Designing a minibinder against a Gulosibacter response regulator

A tyrosine on a loop is the landmark of this site on the target, a response regulator transcription factor from Gulosibacter. Beside it lie a largely nonpolar helical face and several loops bearing charged side chains.

Target sequence, possibly a single domain of the protein: MARIDVVIADQHHLVRAGFSLILQSLDGVNVAEADSVDGAVELVAKHRPRLVLISVKLGERSGFELTRRIRQLGEPQPRILIMVGSRDGDVAELVTRSGADGTVAKYATPEEIVASVRGAVAA

Starting binder, a helical minibinder of 66 residues: SRLRRELRRFRRDVAELFESGNAEEALKEIIADEDDDDDEEEKEEKKRELVRWMKNVIRFMSRALA

In silico complex, binder last:
Amino acid sequence: MARIDVVIADQHHLVRAGFSLILQSLDGVNVAEADSVDGAVELVAKHRPRLVLISVKLGERSGFELTRRIRQLGEPQPRILIMVGSRDGDVAELVTRSGADGTVAKYATPEEIVASVRGAVAA
Amino acid sequence: SRLRRELRRFRRDVAELFESGNAEEALKEIIADEDDDDDEEEKEEKKRELVRWMKNVIRFMSRALA
Repeated sequence: MARIDVVIADQHHLVRAGFSLILQSLDGVNVAEADSVDGAVELVAKHRPRLVLISVKLGERSGFELTRRIRQLGEPQPRILIMVGSRDGDVAELVTRSGADGTVAKYATPEEIVASVRGAVAA
Repeated sequence: SRLRRELRRFRRDVAELFESGNAEEALKEIIADEDDDDDEEEKEEKKRELVRWMKNVIRFMSRALA
């Protein structure tokens, strides 16, 4: 399998597919998808992507739990952005406590999503 | 190309959500953080947001692959 640059963790197929399309349109970006905490951890451990996008919820489990597990994998570490839906409320404290690097609005425009991703990998 | 095939699949999947008139059932899984206290207007707003977003994705990708 080719090198994976981004892992997207969300339980919803269409959300994952939409983000994957947007990011793969950026030249040279390879994306892998996960729909569970355990699947995402496996992909990150195996491929060591530069970026992980994580939904606040992953079924019955928390995207913040996934973030903490990734931070326990040791170096190298990816940048992590939490994908926040319009009804998830203020997650700033959870982002900080879990060790995530920031957020991206899940239903932002494609242009806004690209800008957020580029900002995260440039920092 | 692979992205063009993926875009066609995405367009088809989006269209199927609204073909049968059972959009509410098909969207429940996607609106996973939906509170069971949400009223009908709040549920409709969530659906409209998601539909708008999917259309924006399609429009963006169509321009990118043109």

All structures here are modeled, and every effect on binding is a computed estimate that no experiment has tested. Mutations always refer to the binder, and each trial is built on the best design so far, called the current lead.

Trial 1. Together, E29F, D33T and M54I presumably leave the binder on par with the current lead, the starting design. Positions 29 and 33 have little hold on the target before or after, while Ile54 only grazes the target's Leu14, against which methionine rests. The binder's Val14 now reaches Leu14, which may compensate. The mutations are not kept.

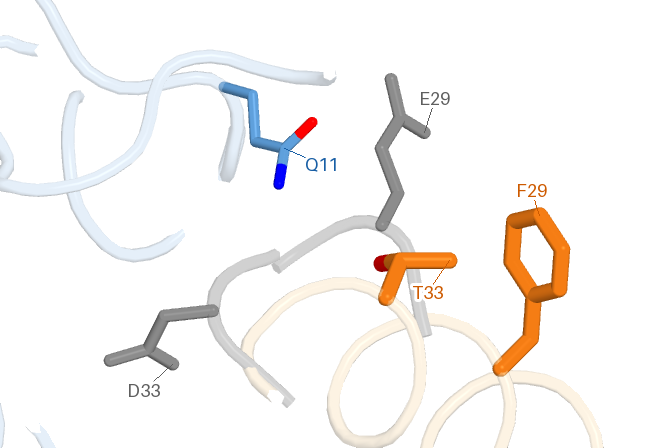
D33T and E29F near target Gln11, with the old binder laid onto the new pose; old side chains are gray, new ones orange and target residues blue. Dashes in these pictures mark polar contacts in a single prediction; the text follows the consensus of the predictions, so the two can differ.

Trial 2. When I30S is introduced, predicted binding holds steady. Isoleucine leans against the target's His12, whereas serine forms a backbone hydrogen bond with it. A nonpolar side chain seems optional beside this polar loop residue. Ile30 stays.

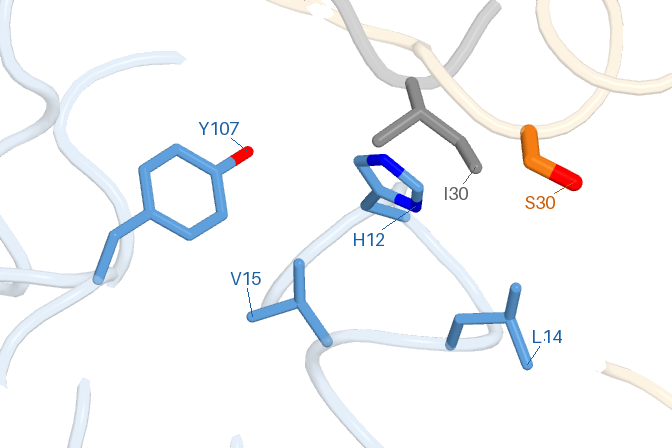
I30S with target His12, Leu14, Val15 and Tyr107.

Trial 3. Relative to the current lead, L50K makes the modeled interaction neither stronger nor weaker. Both side chains lie against the target's Tyr107, lysine's methylene groups plausibly standing in for leucine. The lead is unchanged.

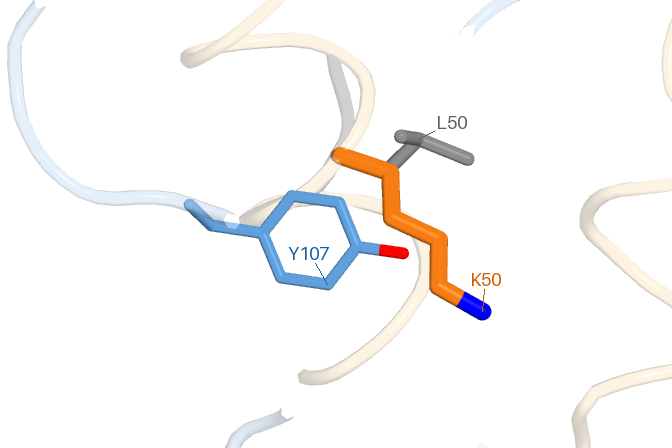
L50K beside target Tyr107.

Trial 4. Predicted affinity after V57A stands far below that of the current lead. Valine, on the binder's third helix, touches the target's Gly18 and Ile22; alanine reaches only Ile22. Glycine has no side chain and leaves a hollow on the helix surface, so removing two methyl groups probably opens a gap in the nonpolar interface. Val57 is retained.

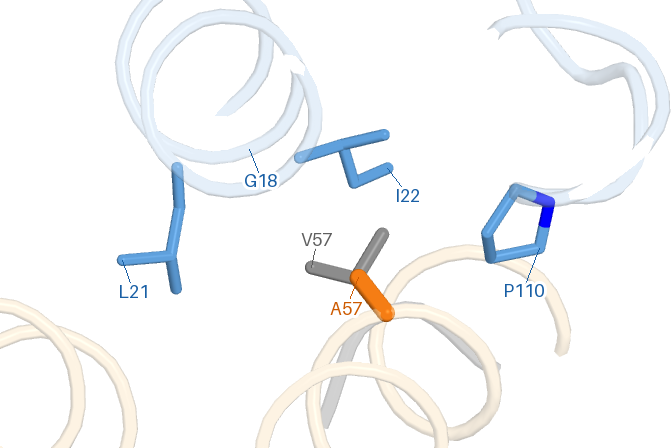
V57A with target Gly18, Leu21, Ile22 and Pro110.

Trial 5. For the variant with E6Q, D38L and L50V, we'd expect stronger binding than the current lead's. Gln6 preserves glutamate's hydrogen bond to the target's Gln24, and Val50 preserves the contact with its Tyr107. In the binder's loop, Leu38 settles against target Arg87, where aspartate had no lasting partner. The binder's Lys46 also leaves Arg87, removing a likely repulsion, though that repulsion vanishes in trial 2 without benefit. No single mutation can take the credit, and all three enter the lead.

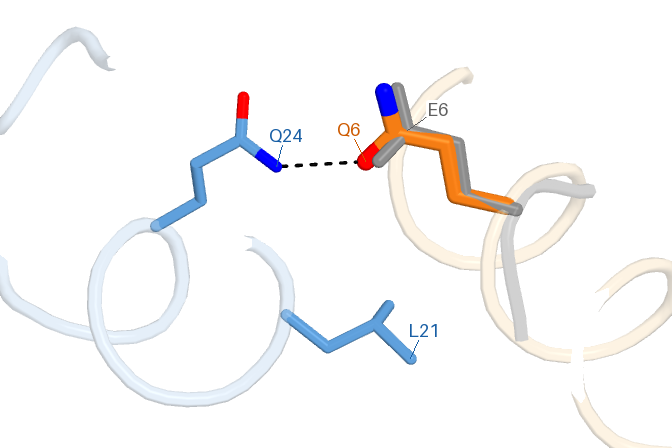
E6Q near target Leu21 and Gln24.

Trial 6. L38V, F60Y and M61E presumably make the binder far inferior to the current lead. Val38 largely withdraws from the target's Arg87. Tyr60 keeps phenylalanine's contacts with target Pro110 and Glu111 but loses Ile22. Glu61 still touches target Leu21, as methionine does, and adds hydrogen bonds to Ser25 and the Ile22 backbone. Those bonds may not repay the cost of pulling a carboxylate and a hydroxyl out of water onto a greasy surface. None is adopted.

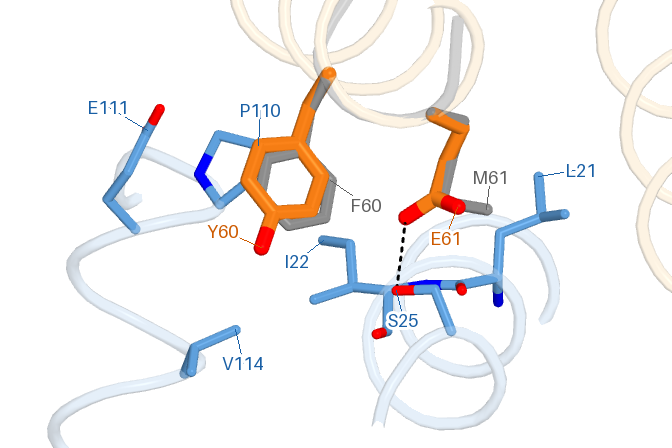
F60Y and M61E with target Leu21, Ile22, Ser25, Pro110, Glu111 and Val114.

Trial 7. With K46Q in the current lead, computed binding is essentially unchanged. Lysine lies along the target's Tyr107, while glutamine meets Arg87 instead. The binder's Glu34 loses both its salt bridge to target Lys106 and its unfavorable proximity to target Asp10, changes that may offset each other. Lys46 remains.

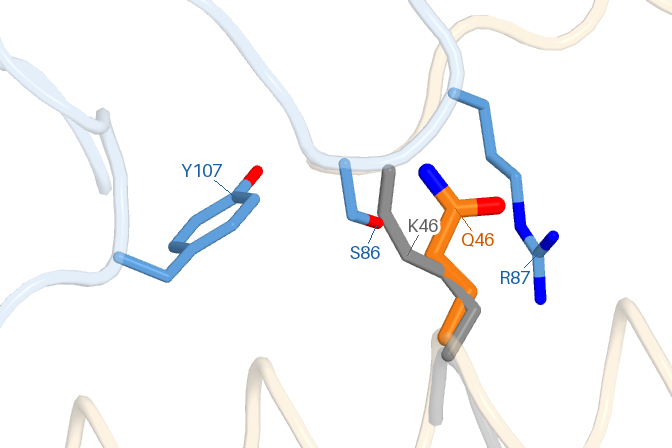
K46Q with target Ser86, Arg87 and Tyr107.

Trial 8. Relative to the current lead, F10Q, M61I and R63V weaken the predicted interaction. Phe10, on the binder's first helix, covers the target's Leu14, Ala17, Gly18 and Leu21; glutamine gives up that patch for a hydrogen bond to Gln24. Ile61 keeps target Leu21 but loses Ser25, and Val63 cannot replace arginine's salt bridge to target Glu111. Losing the ring is a plausible cause, though it is not tested alone. The set is dropped.

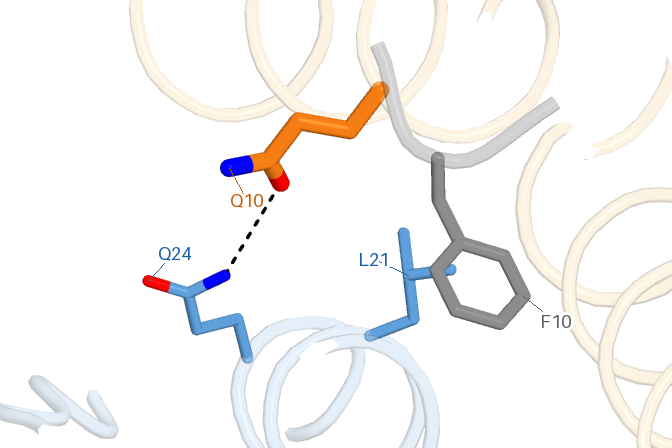
F10Q near target Leu21 and Gln24, with the old binder laid onto the new pose.

Trial 9. Modeled affinity after L3T, E42A and F60I falls far below the current lead's. Thr3 only brushes the target's Gln24, where leucine sits firmly, and Ala42 forfeits a salt bridge to target Arg87. Ile60 keeps target Pro110 but lets go of Ile22 and Glu111. As in trial 6, replacing Phe60 costs the Ile22 contact, which suggests that its ring matters, although other mutations accompany both replacements. The lead stands.

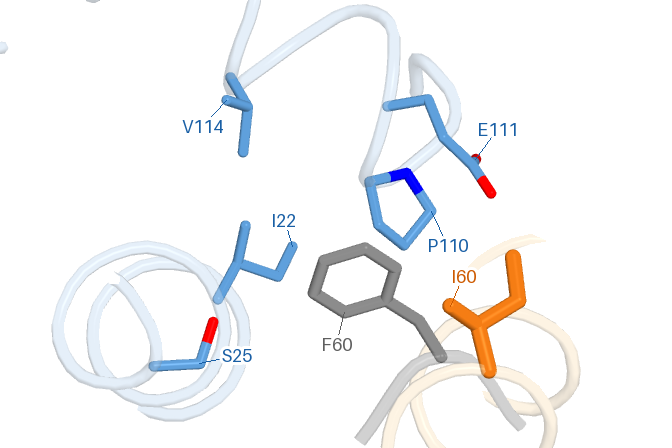
F60I with target Ile22, Ser25, Pro110, Glu111 and Val114.

Trial 10. With L3I, F10Q and D13E, we'd expect much weaker binding than the current lead's. Ile3 loses the target's Gln24, and Glu13 loses aspartate's faint contact with target His13 and Leu14. Gln10 again abandons the nonpolar patch to bond with Gln24, while the binder's Gln6 loses its own bond there. The repeated pattern suggests that Phe10 helps seat the first helix. These mutations are discarded.

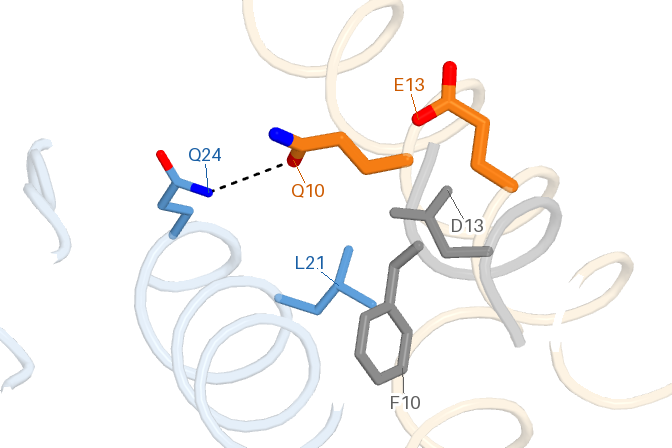
F10Q and D13E near target Leu21 and Gln24, with the old binder laid onto the new pose.

Trial 11. D33S presumably leaves the binder level with the current lead. Serine sheds aspartate's packing against the target's His12 but keeps the hydrogen bond, so a small neutral polar group seems sufficient. Asp33 stays.

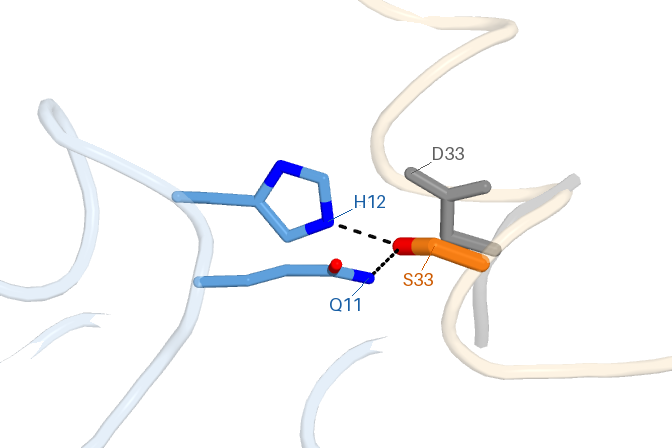
D33S with target Gln11 and His12.

Trial 12. When D37N is introduced, predicted binding holds steady. Neutral asparagine gives up aspartate's salt bridge to the target's Arg87 and finds no regular partner. An ion pair from a loop, probably surrounded by water, may be worth little. The lead keeps Asp37.

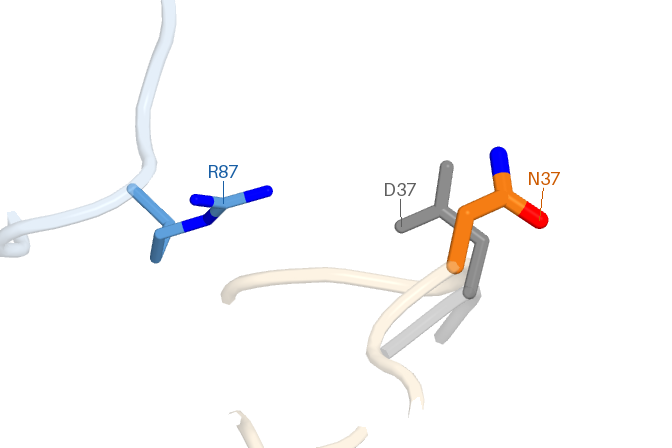
D37N near target Arg87.

Trial 13. Relative to the current lead, E49R, W53F and N56D make the computed interaction neither stronger nor weaker. Arg49 drifts from the target's Tyr107, and Asp56 meets its Pro110 just as asparagine does. Phe53 retains target Gly18, Phe19 and Tyr107 but loses tryptophan's contact with Val15 and its hydrogen bond to the Ala108 backbone. A smaller aromatic ring apparently does most of the job, at least in this combination. Nothing is carried forward.

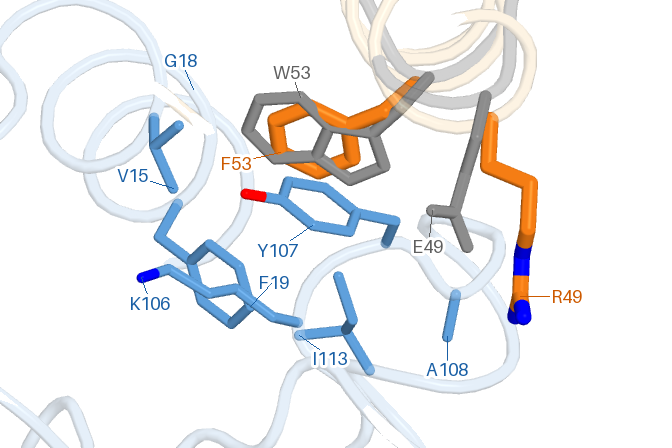
W53F and E49R with target Val15, Gly18, Phe19, Lys106, Tyr107, Ala108 and Ile113.

Trial 14. Predicted affinity after A64V stands level with the current lead's. Either side chain merely skims the target's Ser25, so the added bulk near the binder's C-terminus seems to find nothing to fill. Ala64 remains.

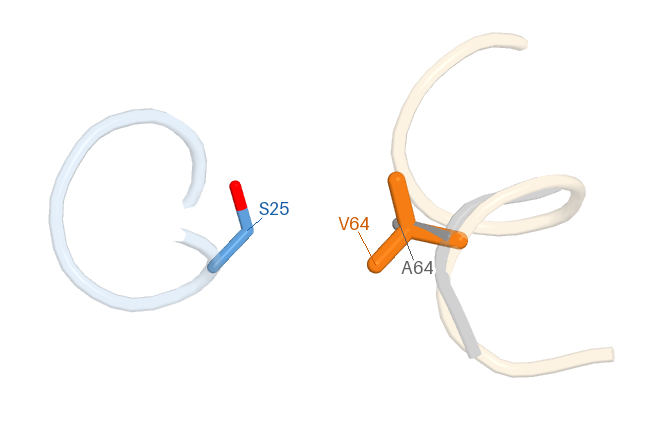
A64V beside target Ser25.

Trial 15. For the E34D variant, we'd expect stronger binding than the current lead's. Aspartate, on the binder's second helix, preserves glutamate's salt bridge to the target's Lys106 and its hydrogen bond and packing with Tyr107. It also touches target Gly85 and no longer crowds the negative Asp10. The shorter side chain probably seats the carboxylate better, even though the binder's Asp33 now approaches Asp10 and its Leu38 and Glu42 release target Arg87. E34D joins the lead.

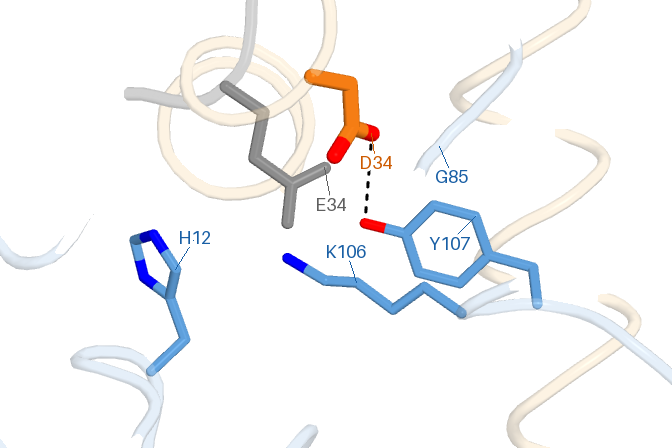
E34D with target His12, Gly85, Lys106 and Tyr107.

Trial 16. E29D presumably puts the binder on par with the current lead. Both residues make a backbone hydrogen bond with the target's His12, which may explain why side-chain length matters little. Glu29 stays.

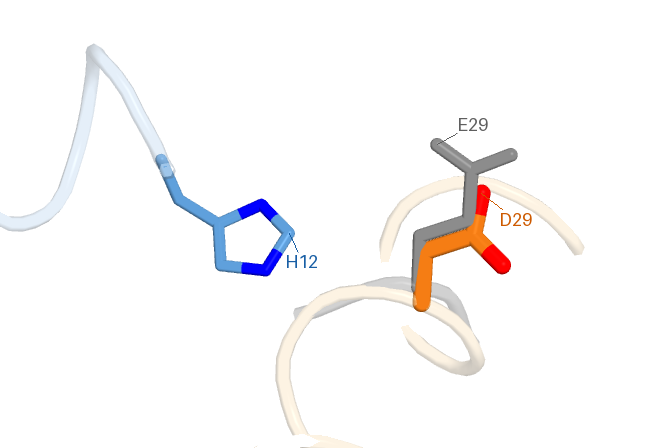
E29D beside target His12.

Trial 17. When D33S is introduced into the lead that now carries Asp34, modeled binding again holds steady. Aspartate hydrogen-bonds to the target's Gln11 and His12 and touches Lys57, but sits near the like-charged Asp10. Serine avoids that repulsion and bonds instead to target Lys106 and, backbone to backbone, to Lys57. The trade appears even, and Asp33 is retained.

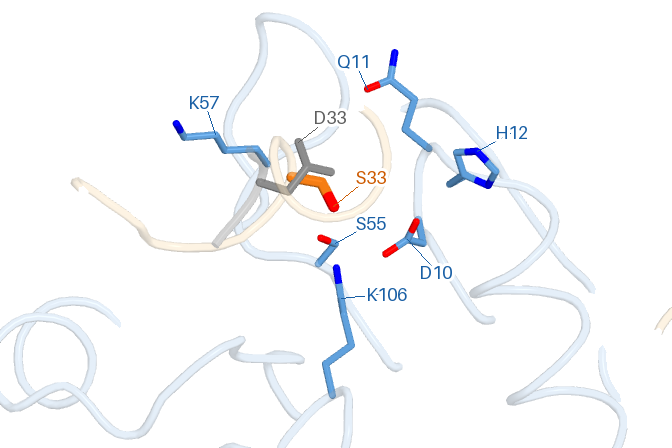
D33S with target Asp10, Gln11, His12, Ser55, Lys57 and Lys106.

Trial 18. Relative to the current lead, F10Y makes the predicted interaction weaker. Tyrosine covers the same target patch of Leu14, Ala17, Gly18 and Leu21 and even adds a hydrogen bond to the Leu14 backbone, so its own contacts do not explain the decline. Burying the hydroxyl may be costly, or it may shift the pose: the binder's Asp34 loses target Gly85 and Lys106. Phe10 is kept.

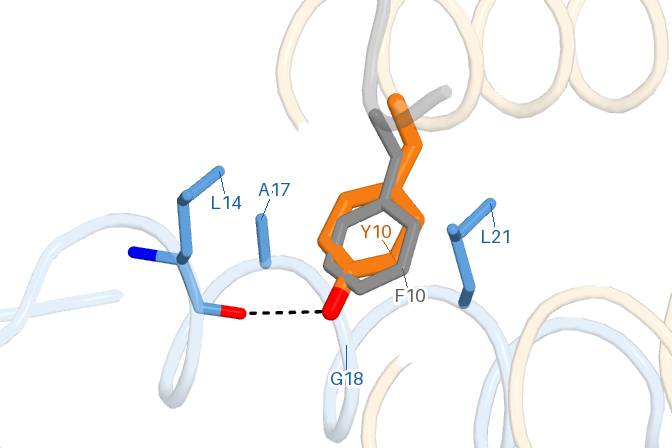
F10Y with target Leu14, Ala17, Gly18 and Leu21.

Trial 19. Computed affinity after D34S stands below that of the current lead. Serine touches the target's Arg87 but gives up aspartate's ties to Gly85, Lys106 and Tyr107. Taken with trial 15, this suggests that the spot rewards both a negative charge and a short reach. Asp34 stays.

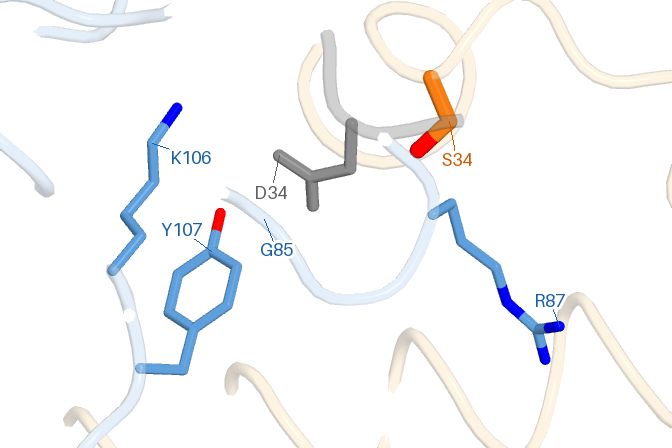
D34S with target Gly85, Arg87, Lys106 and Tyr107.

The best design overall is the lead from trial 15, which carries E6Q, E34D, D38L and L50V. It is predicted to bind far better than the starting design, with a confidently modeled interface.

Final sequence: SRLRRQLRRFRRDVAELFESGNAEEALKEIIADDDDDLDEEEKEEKKREVVRWMKNVIRFMSRALA

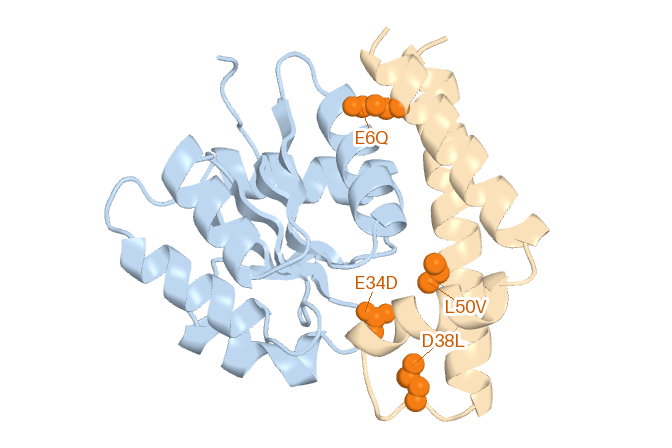
The final complex, with the target in pale blue, the binder in pale orange and side chains that differ from the start as orange spheres.

The predictions favor a binder that covers the target's helical face around Gly18 with well-fitted nonpolar side chains. Binder position 10 prefers phenylalanine over target Leu14, Ala17, Gly18 and Leu21, and position 57 needs more bulk than alanine, with valine serving well. An aromatic ring at position 53, tryptophan or apparently phenylalanine, links target Gly18 and Phe19 to Tyr107. The binder's Phe60 over target Ile22 and Pro110, Met61 over Leu21 and Leu3 beside Gln24 also look worth keeping, though that evidence comes only from combined mutations.

Among polar contacts, the models favor aspartate over glutamate or serine at binder position 34, where it engages target Lys106 and Tyr107. Binder positions 29, 30, 33, 37, 46, 50 and 64 tolerate the substitutions tried, and salt bridges to target Arg87 appear dispensable. The predictions argue against shrinking Val57, removing the charge at position 34, or placing polar groups on the nonpolar face, even when they gain a hydrogen bond.